Side chains at the interface between a nanobody and a DUF488 protein

The target is a DUF488 domain-containing protein from Methanobacteriales: MQTGENLGDNIVYTVGHSNIELKKFIKLLKLHKVRSLVDVRSAPYSKYVPQFNKKDLELTLENKGVEYIYLGDKIGGKPKDEKYYINGKVQYNLVEETDAFKEGISVLISVAFCKKTVLMCSEENPYSCHRHHLIAQNLLKRGLKVFHLRGDGTLERAMMEDIQLKLF

The starting binder is a nanobody: QVQLVESGGGLVQPGGSLRLSCAASGFTFGILLMNWYRQVPGQGLEWVTSISRRGYTFYADSVKGRFTVSRDNPKSTVSLQMNSLKPEDTGVYYCMAVTRLPKIEAHWGQGTQVTVSS

Folding the sequences together gives this model.
Amino acid sequence: MQTGENLGDNIVYTVGHSNIELKKFIKLLKLHKVRSLVDVRSAPYSKYVPQFNKKDLELTLENKGVEYIYLGDKIGGKPKDEKYYINGKVQYNLVEETDAFKEGISVLISVAFCKKTVLMCSEENPYSCHRHHLIAQNLLKRGLKVFHLRGDGTLERAMMEDIQLKLF
Amino acid sequence: QVQLVESGGGLVQPGGSLRLSCAASGFTFGILLMNWYRQVPGQGLEWVTSISRRGYTFYADSVKGRFTVSRDNPKSTVSLQMNSLKPEDTGVYYCMAVTRLPKIEAHWGQGTQVTVSS
């Protein structure tokens, strides 16, 4: 078979920007040769970390040869509709069943097959963020590999959560 | 301009087979990912399978081993071979293409009905 695609090319990376300087963040992306960033923040604006506001981030990334794509409206961790919350806490099992989320996952996967792609949220710690508990879990269910890019530049492979442990 | 047209749906008995096609036209840039979704009335969409530009295939657990997605690049079509069909496979099947320009976008077909019933 002459056109077999490399199964190892089905990888998505994740990162949290935290409150670091934009230059340090860009250096982290360049270390791993990232060519596309998918912003999955429901609210891509903050007065506390303005260096990561969508407008400025998009311009800076594009000037550095990294494509910026916003998907926070489809696969963000804080949906607007209150029906997805119990006691103020988002219910990922409800969000992942929405048509918007399912479509957004397919869009994210297609970007990753084109270019080395990182999805980005705010939290540096993936295990406290929807990027691990919602997005990564759904990518793994579709058969992709997911790696969390940590602030020290290392990669951690995301694993499917144990259903028993997740319930507790 | 950009158009996706599904065909091949119909009524089939449990255990039977159908082959769906999705014909793509008006795409001046390559389709990055072609997807099949299905919808049971009163429920949301269910992702069924995807095929990438490079030929990677992905299947929902509920259809693995029974469904096969394939591409025919010269004809600009994607096909879904559905074997060992079950009543729970009943639904409207949509193809969806993700394209690059002017920005990353999803494009949906109008759907084709599949009914699996005695």

Both chains are numbered sequentially, without an antibody numbering scheme. The site centers on a target helix that runs from the charged Asp99, Lys102 and Glu103 into a less polar stretch containing Ser106, Val107, Ile109, Ser110, Val111 and Phe113. A strand bearing Glu67 and Ile69 and loops around Asn10 and Arg142 complete it. Every structure and outcome here reflects a computed view of the interface, not a laboratory measurement. Each mutant is compared with the parent sequence, the best design up to that point.

The first mutant changes Phe58 to Ser and Arg100 to Lys. In the parent, Phe58 rests against target Asn10, Phe113, Gly143 and Leu144, while Arg100 forms a salt bridge with target Glu67. Predicted binding after these mutations is greatly reduced. No reliable binding position emerges. Loss of the nonpolar ring is a plausible cause, but the two effects cannot be separated.

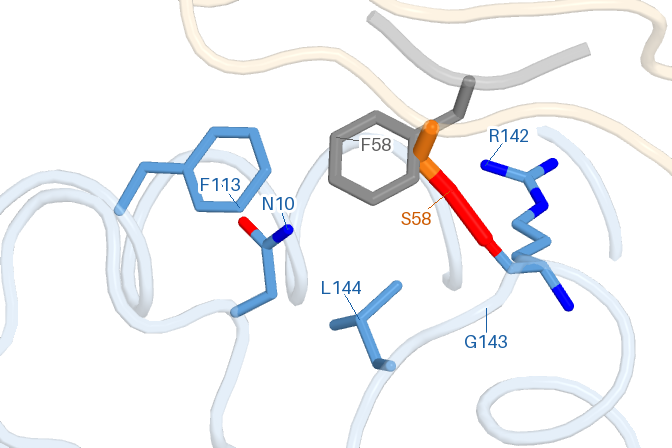
Phe58 to Ser, with the old side chain gray, the new one orange, and target residues including Phe113 and Leu144 blue. Dashes in these pictures mark polar contacts in a single prediction; the text counts only contacts that most of the models share.

Next come Leu32 to Ile and Val98 to Ala. Leu32 contacts target Ser110 and Cys114, and Val98 contacts target Val107 and Ser110. This mutant is predicted to bind much better, and it becomes the parent sequence. Ile32 keeps the same partners, Ala98 only grazes the helix, and binder Tyr37 settles against target Lys102. A smaller residue at 98 may let the helix seat better, although either mutation could contribute.

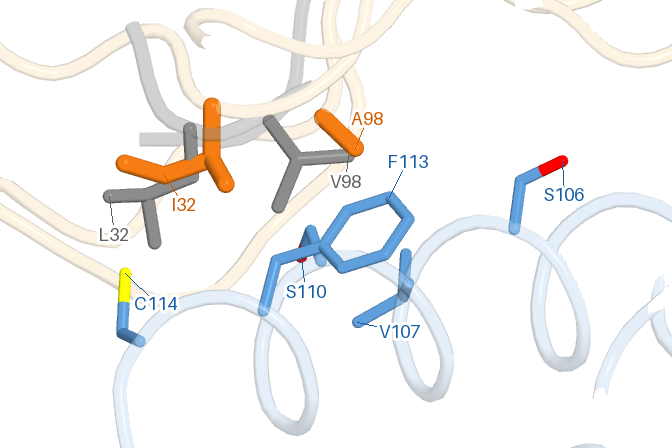
Leu32 to Ile and Val98 to Ala, with target Val107, Ser110 and Cys114.

Ala98 to Ile alters a residue that lightly brushes target Ser106, Val107 and Ser110. The computed verdict is sharply reduced binding. Isoleucine presses on those residues, but the binder shifts, and its Tyr37 and Trp108 lose their packing against target Lys102 and Glu103. There appears to be little room here for a branched side chain.

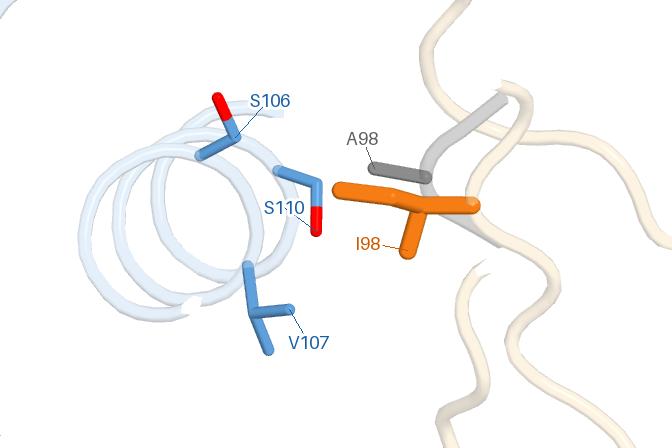
Ala98 to Ile, with target Ser106, Val107 and Ser110.

Ser52 to Trp replaces a small residue lying against target Phe113. In the prediction, this mutant engages the target far less strongly than the parent does. It has no dependable docked arrangement, probably because the indole ring is too large for the space.

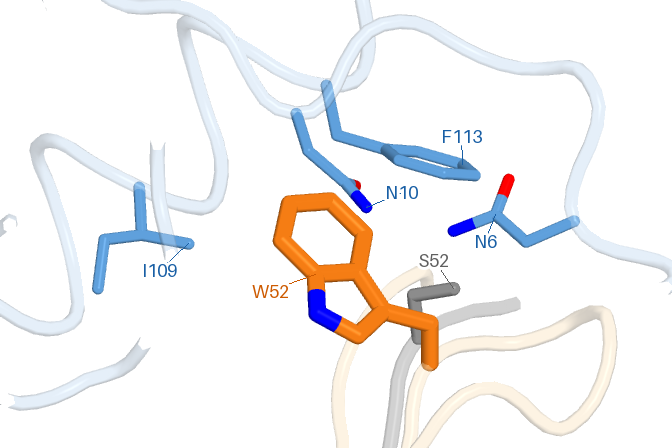
Ser52 to Trp, with target Asn10, Ile109 and Phe113.

Ile104 to Met changes the binder's contact with target Ile69 and Val111. The mutant is expected to bind far more weakly. Methionine keeps both partners and reaches target Val107, while binder Tyr37 loses its packing on target Lys102. These contacts hardly explain so large a drop, though a flexible methionine may cost more to hold in place.

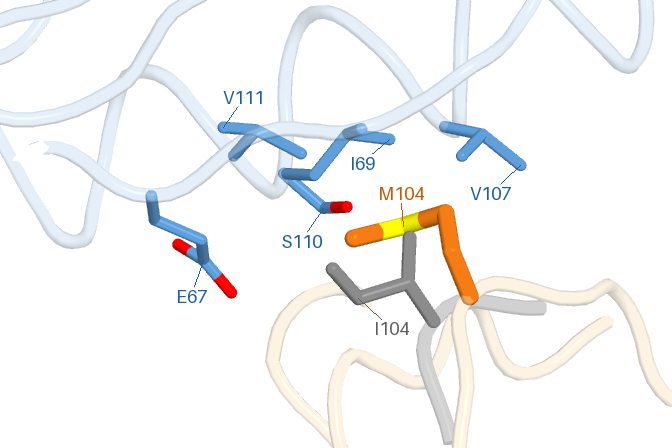
Ile104 to Met, with target Ile69, Val107 and Val111.

Phe58 to Tyr is paired with Glu105 to Trp. Phe58 occupies the patch around target Phe113 and Leu144, whereas Glu105 just reaches target Val107. Introducing the pair greatly decreases predicted affinity. Neither new residue holds a steady contact, the binder moves, and its Trp108 loses a hydrogen bond to target Glu103. Added bulk at either position could be responsible.

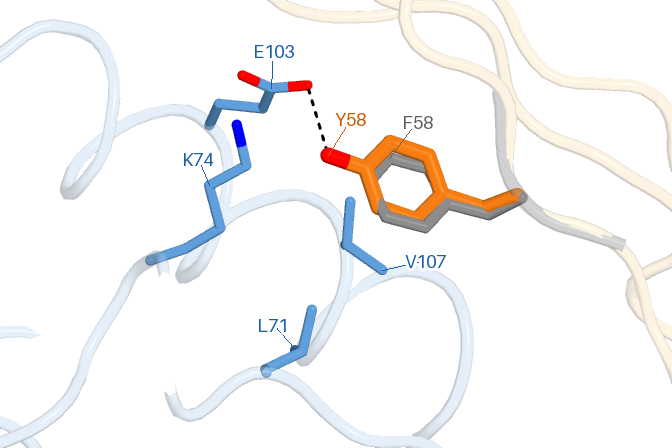
Phe58 to Tyr, with the old binder overlaid on the new pose and target Leu71, Lys74, Glu103 and Val107 drawn.

Another mutant combines Ile104 to Leu with Ala106 to Ile. Ile104 lies on target Ile69 and Val111, and Ala106 on target Glu103. Modelled binding after these mutations is much reduced. Leu104 adds a contact with target Val107, and Ile106 leaves Glu103 for that same valine. Crowding there is one possible explanation.

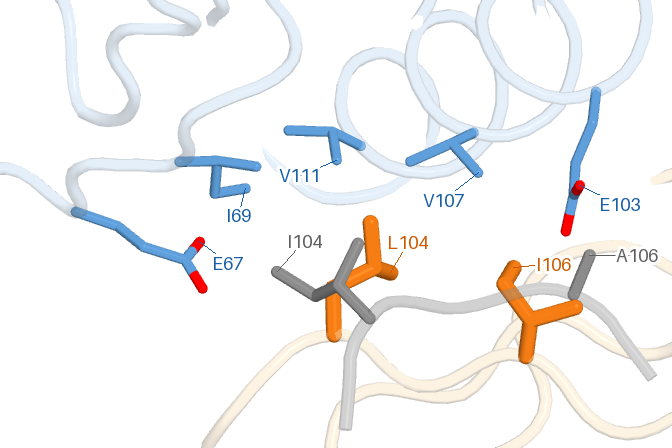
Ile104 to Leu and Ala106 to Ile, with target Ile69, Glu103 and Val107.

Ser52 to Asn and Ala98 to Val affect, respectively, a contact with target Phe113 and a light touch on the helix. This mutant is predicted to bind much worse. Asn52 still meets Phe113 and Val98 meets target Ser110, but binder Leu33, Tyr37 and Trp108 all lose interactions with the helix. The result fits a preference for small residues at both positions without isolating either.

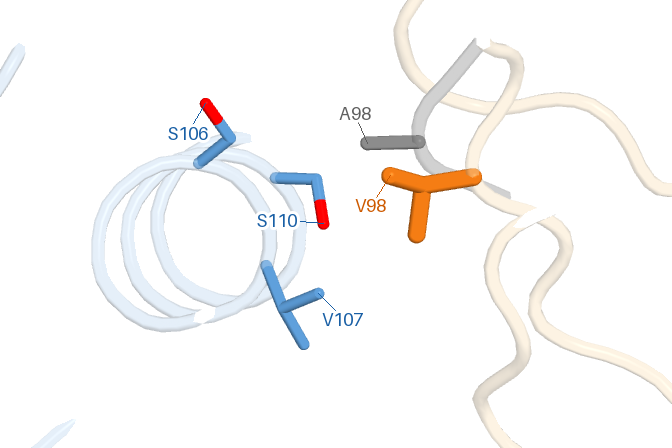
Ala98 to Val, with target Ser106, Val107 and Ser110.

Ile32 to Ser comes with Arg100 to Tyr. Ile32 touches target Ser110 and Cys114, while Arg100 pairs with target Glu67 and lies against Cys114 and Lys115. The computed verdict is reduced binding. Ser32 makes no lasting contact, and Tyr100 trades the salt bridge for packing on target Val111 and Cys114. A new hydrogen bond from binder Tyr37 to target Arg142 apparently fails to compensate.

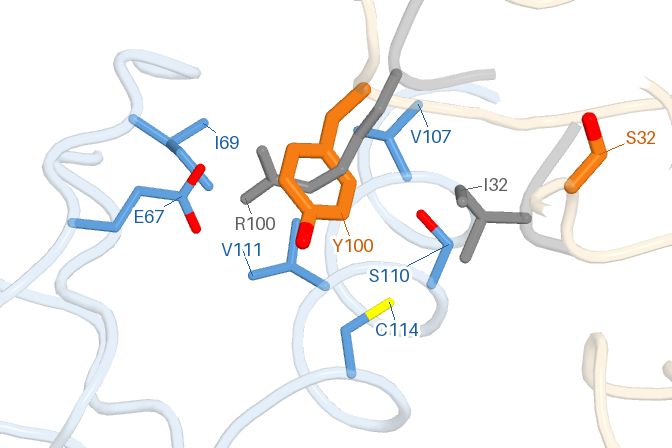
Ile32 to Ser and Arg100 to Tyr, with the old binder overlaid on the new pose and target Glu67, Val111 and Cys114 drawn.

Ala106 to Ile is now made alone, at the contact with target Glu103. The modelled mutant engages the target far less strongly than the parent does. Ile106 touches target Glu103 and Val107, while binder Ile32 loses target Cys114. Extra bulk here seems to disturb the fit elsewhere, and it could account for the earlier result with Leu104.

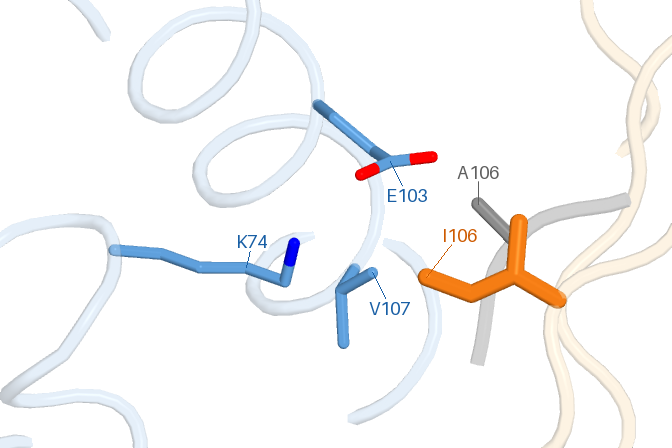
Ala106 to Ile, with target Lys74, Glu103 and Val107.

Tyr59 to Gln changes a residue with no consistent target contact. The mutant is expected to bind about as strongly as the parent, which is retained. Glutamine likewise finds no steady partner, suggesting that this side chain contributes little to the interface.

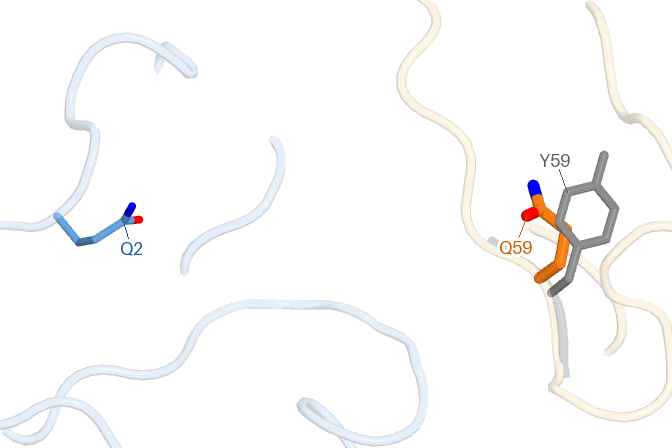
Tyr59 to Gln, with target Gln2.

Ile32 to Leu is combined with Arg54 to Lys. Ile32 rests on target Ser110 and Cys114, and Arg54 forms a salt bridge with target Asp9. Introducing these mutations sharply lowers predicted affinity. Leu32 only skims its partners, and Lys54 loses the bridge despite keeping the positive charge. Shape and reach probably matter, although the share of each mutation is unknown.

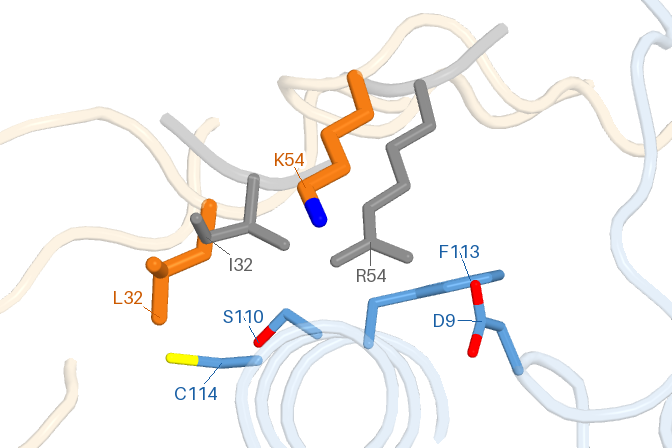
Ile32 to Leu and Arg54 to Lys, with target Asp9, Ser110 and Cys114.

The next pair is Leu33 to Phe and Arg100 to Ile. Leu33 sits among target Ser106, Ile109, Ser110 and Phe113, and Arg100 pairs with target Glu67. Predicted binding afterward is greatly reduced. The binder shifts, leaving Phe33 on target Ser106 and Val107 and Ile100 with only glancing contacts. An oversized ring, the missing salt bridge, or both may be the cause.

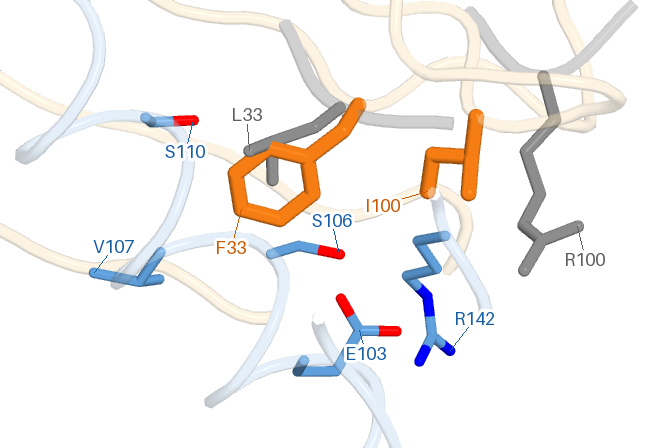
Leu33 to Phe and Arg100 to Ile, with the old binder overlaid on the new pose and target Ser106, Val107 and Arg142 drawn.

Ser50 to Val and Thr57 to Gln replace residues that scarcely reach target Arg142 and Gln2, respectively. This mutant is predicted to bind much worse. It cannot be placed on the target with confidence, and the faint original contacts do not explain why.

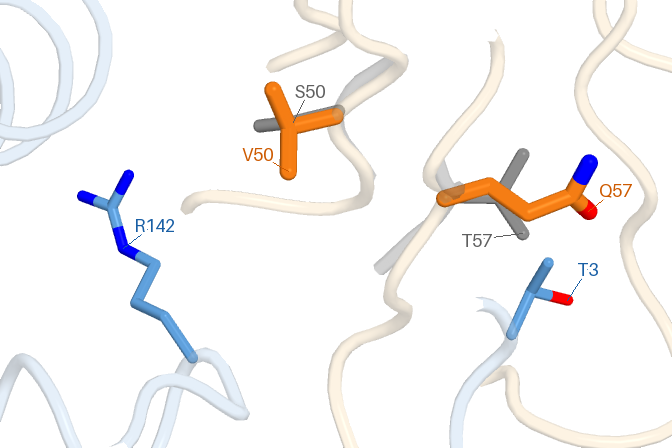
Ser50 to Val and Thr57 to Gln, with the mutant overlaid on the parent's pose and target Thr3 and Arg142 drawn.

Phe58 to Leu alters the contact with target Asn10, Phe113, Gly143 and Leu144. The computed verdict is improved binding, and the mutation is carried forward. Leucine keeps all these partners except Asn10, which now forms a hydrogen bond with binder Tyr56. A smaller but still nonpolar side chain may cover the patch while letting its neighbors settle. Serine and tyrosine, each tried alongside another mutation, do not offer that combination.

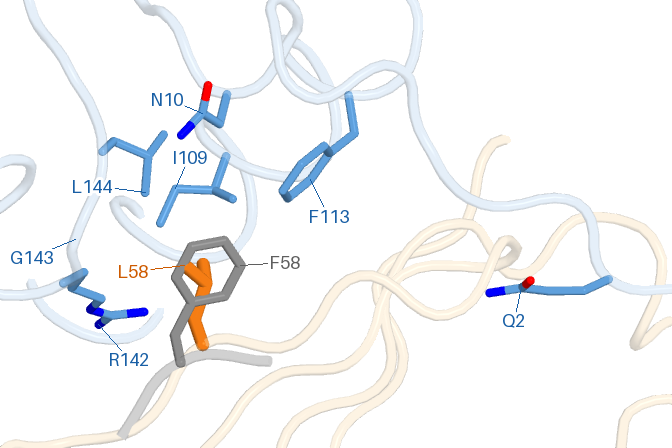
Phe58 to Leu, with target Asn10, Phe113, Gly143 and Leu144.

Tyr56 to Phe removes the hydroxyl from a residue that hydrogen bonds to target Asn10 and lies against it and Phe113. The modelled mutant engages the target about as strongly as the parent, so tyrosine stays. Phe56 only brushes target Asp9 and Asn10. The hydrogen bond therefore seems dispensable, and is unlikely to explain the gain from Leu58 by itself.

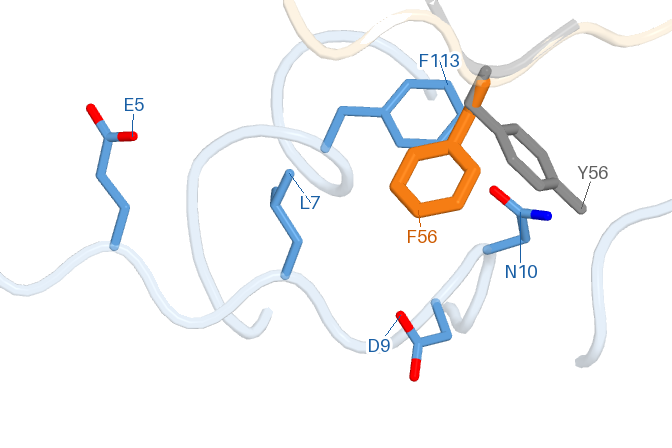
Tyr56 to Phe, with target Asp9, Asn10 and Phe113.

Leu33 to Met changes the residue nestled against target Ile109, Ser110 and Phe113. The mutant is expected to bind more strongly, and it replaces the parent. Methionine keeps the same partners, while binder Tyr37 and Met96 gain packing on target Ser106, and binder Ala98 on target Val107. In exchange, binder Ile32 loses its packing and Ile104 loses target Val111. An unbranched, flexible chain may adapt to the helix better than leucine or a rigid ring.

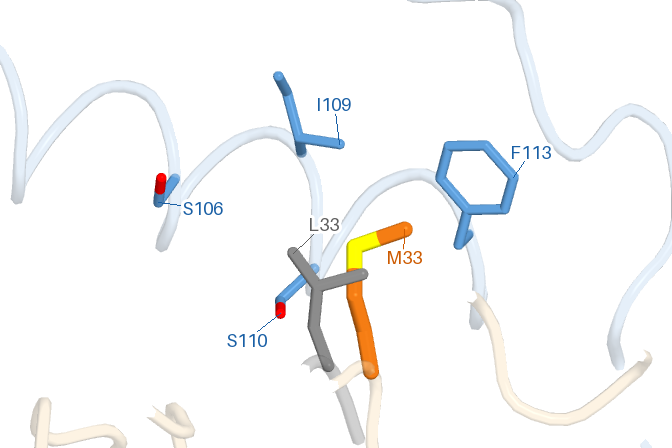
Leu33 to Met, with target Ile109, Ser110 and Phe113.

The best design overall carries Leu32 to Ile, Leu33 to Met, Phe58 to Leu and Val98 to Ala. Its interface is modelled with confidence, and it is predicted to bind far better than the starting nanobody.

Its sequence is: QVQLVESGGGLVQPGGSLRLSCAASGFTFGIIMMNWYRQVPGQGLEWVTSISRRGYTLYADSVKGRFTVSRDNPKSTVSLQMNSLKPEDTGVYYCMAATRLPKIEAHWGQGTQVTVSS

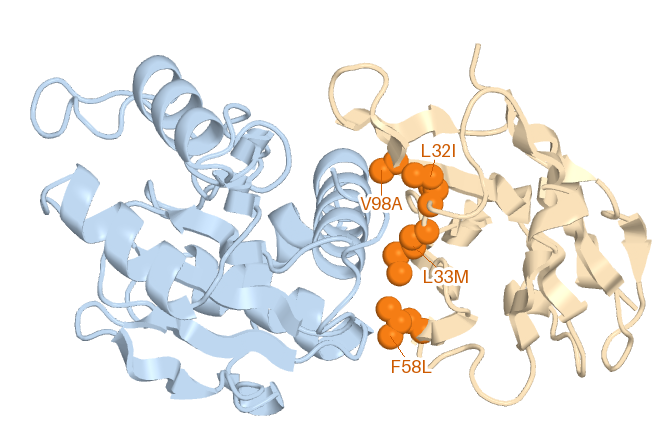
The final complex, with the target pale blue, the binder pale orange, and side chains that differ from the start as orange spheres.

The predictions favor a binder that meets this target's nonpolar surface with medium-sized side chains: Met33 against target Ile109 and Phe113, Leu58 against target Phe113 and Leu144, and Ile104 against target Ile69 and Val107. Polar anchors surround them. Binder Arg100 pairs with target Glu67, and the framework residues Tyr37, Leu45 (through its backbone) and Trp108 hydrogen bond to the helix between target Asp99 and Ser106. Those framework residues are never varied, and Arg100 changes only in pairs, so their importance is inferred.

The predictions also favor small residues where the binder approaches closely, namely alanine at 98 and 106 and serine at 52. Bulk at these positions and methionine at 104 are the clearest things to avoid. Paired mutations argue more cautiously for keeping binder Ile32 and Arg54, and against a ring at 33 or a hydroxyl at 58. Binder positions 56 and 59 appear more forgiving.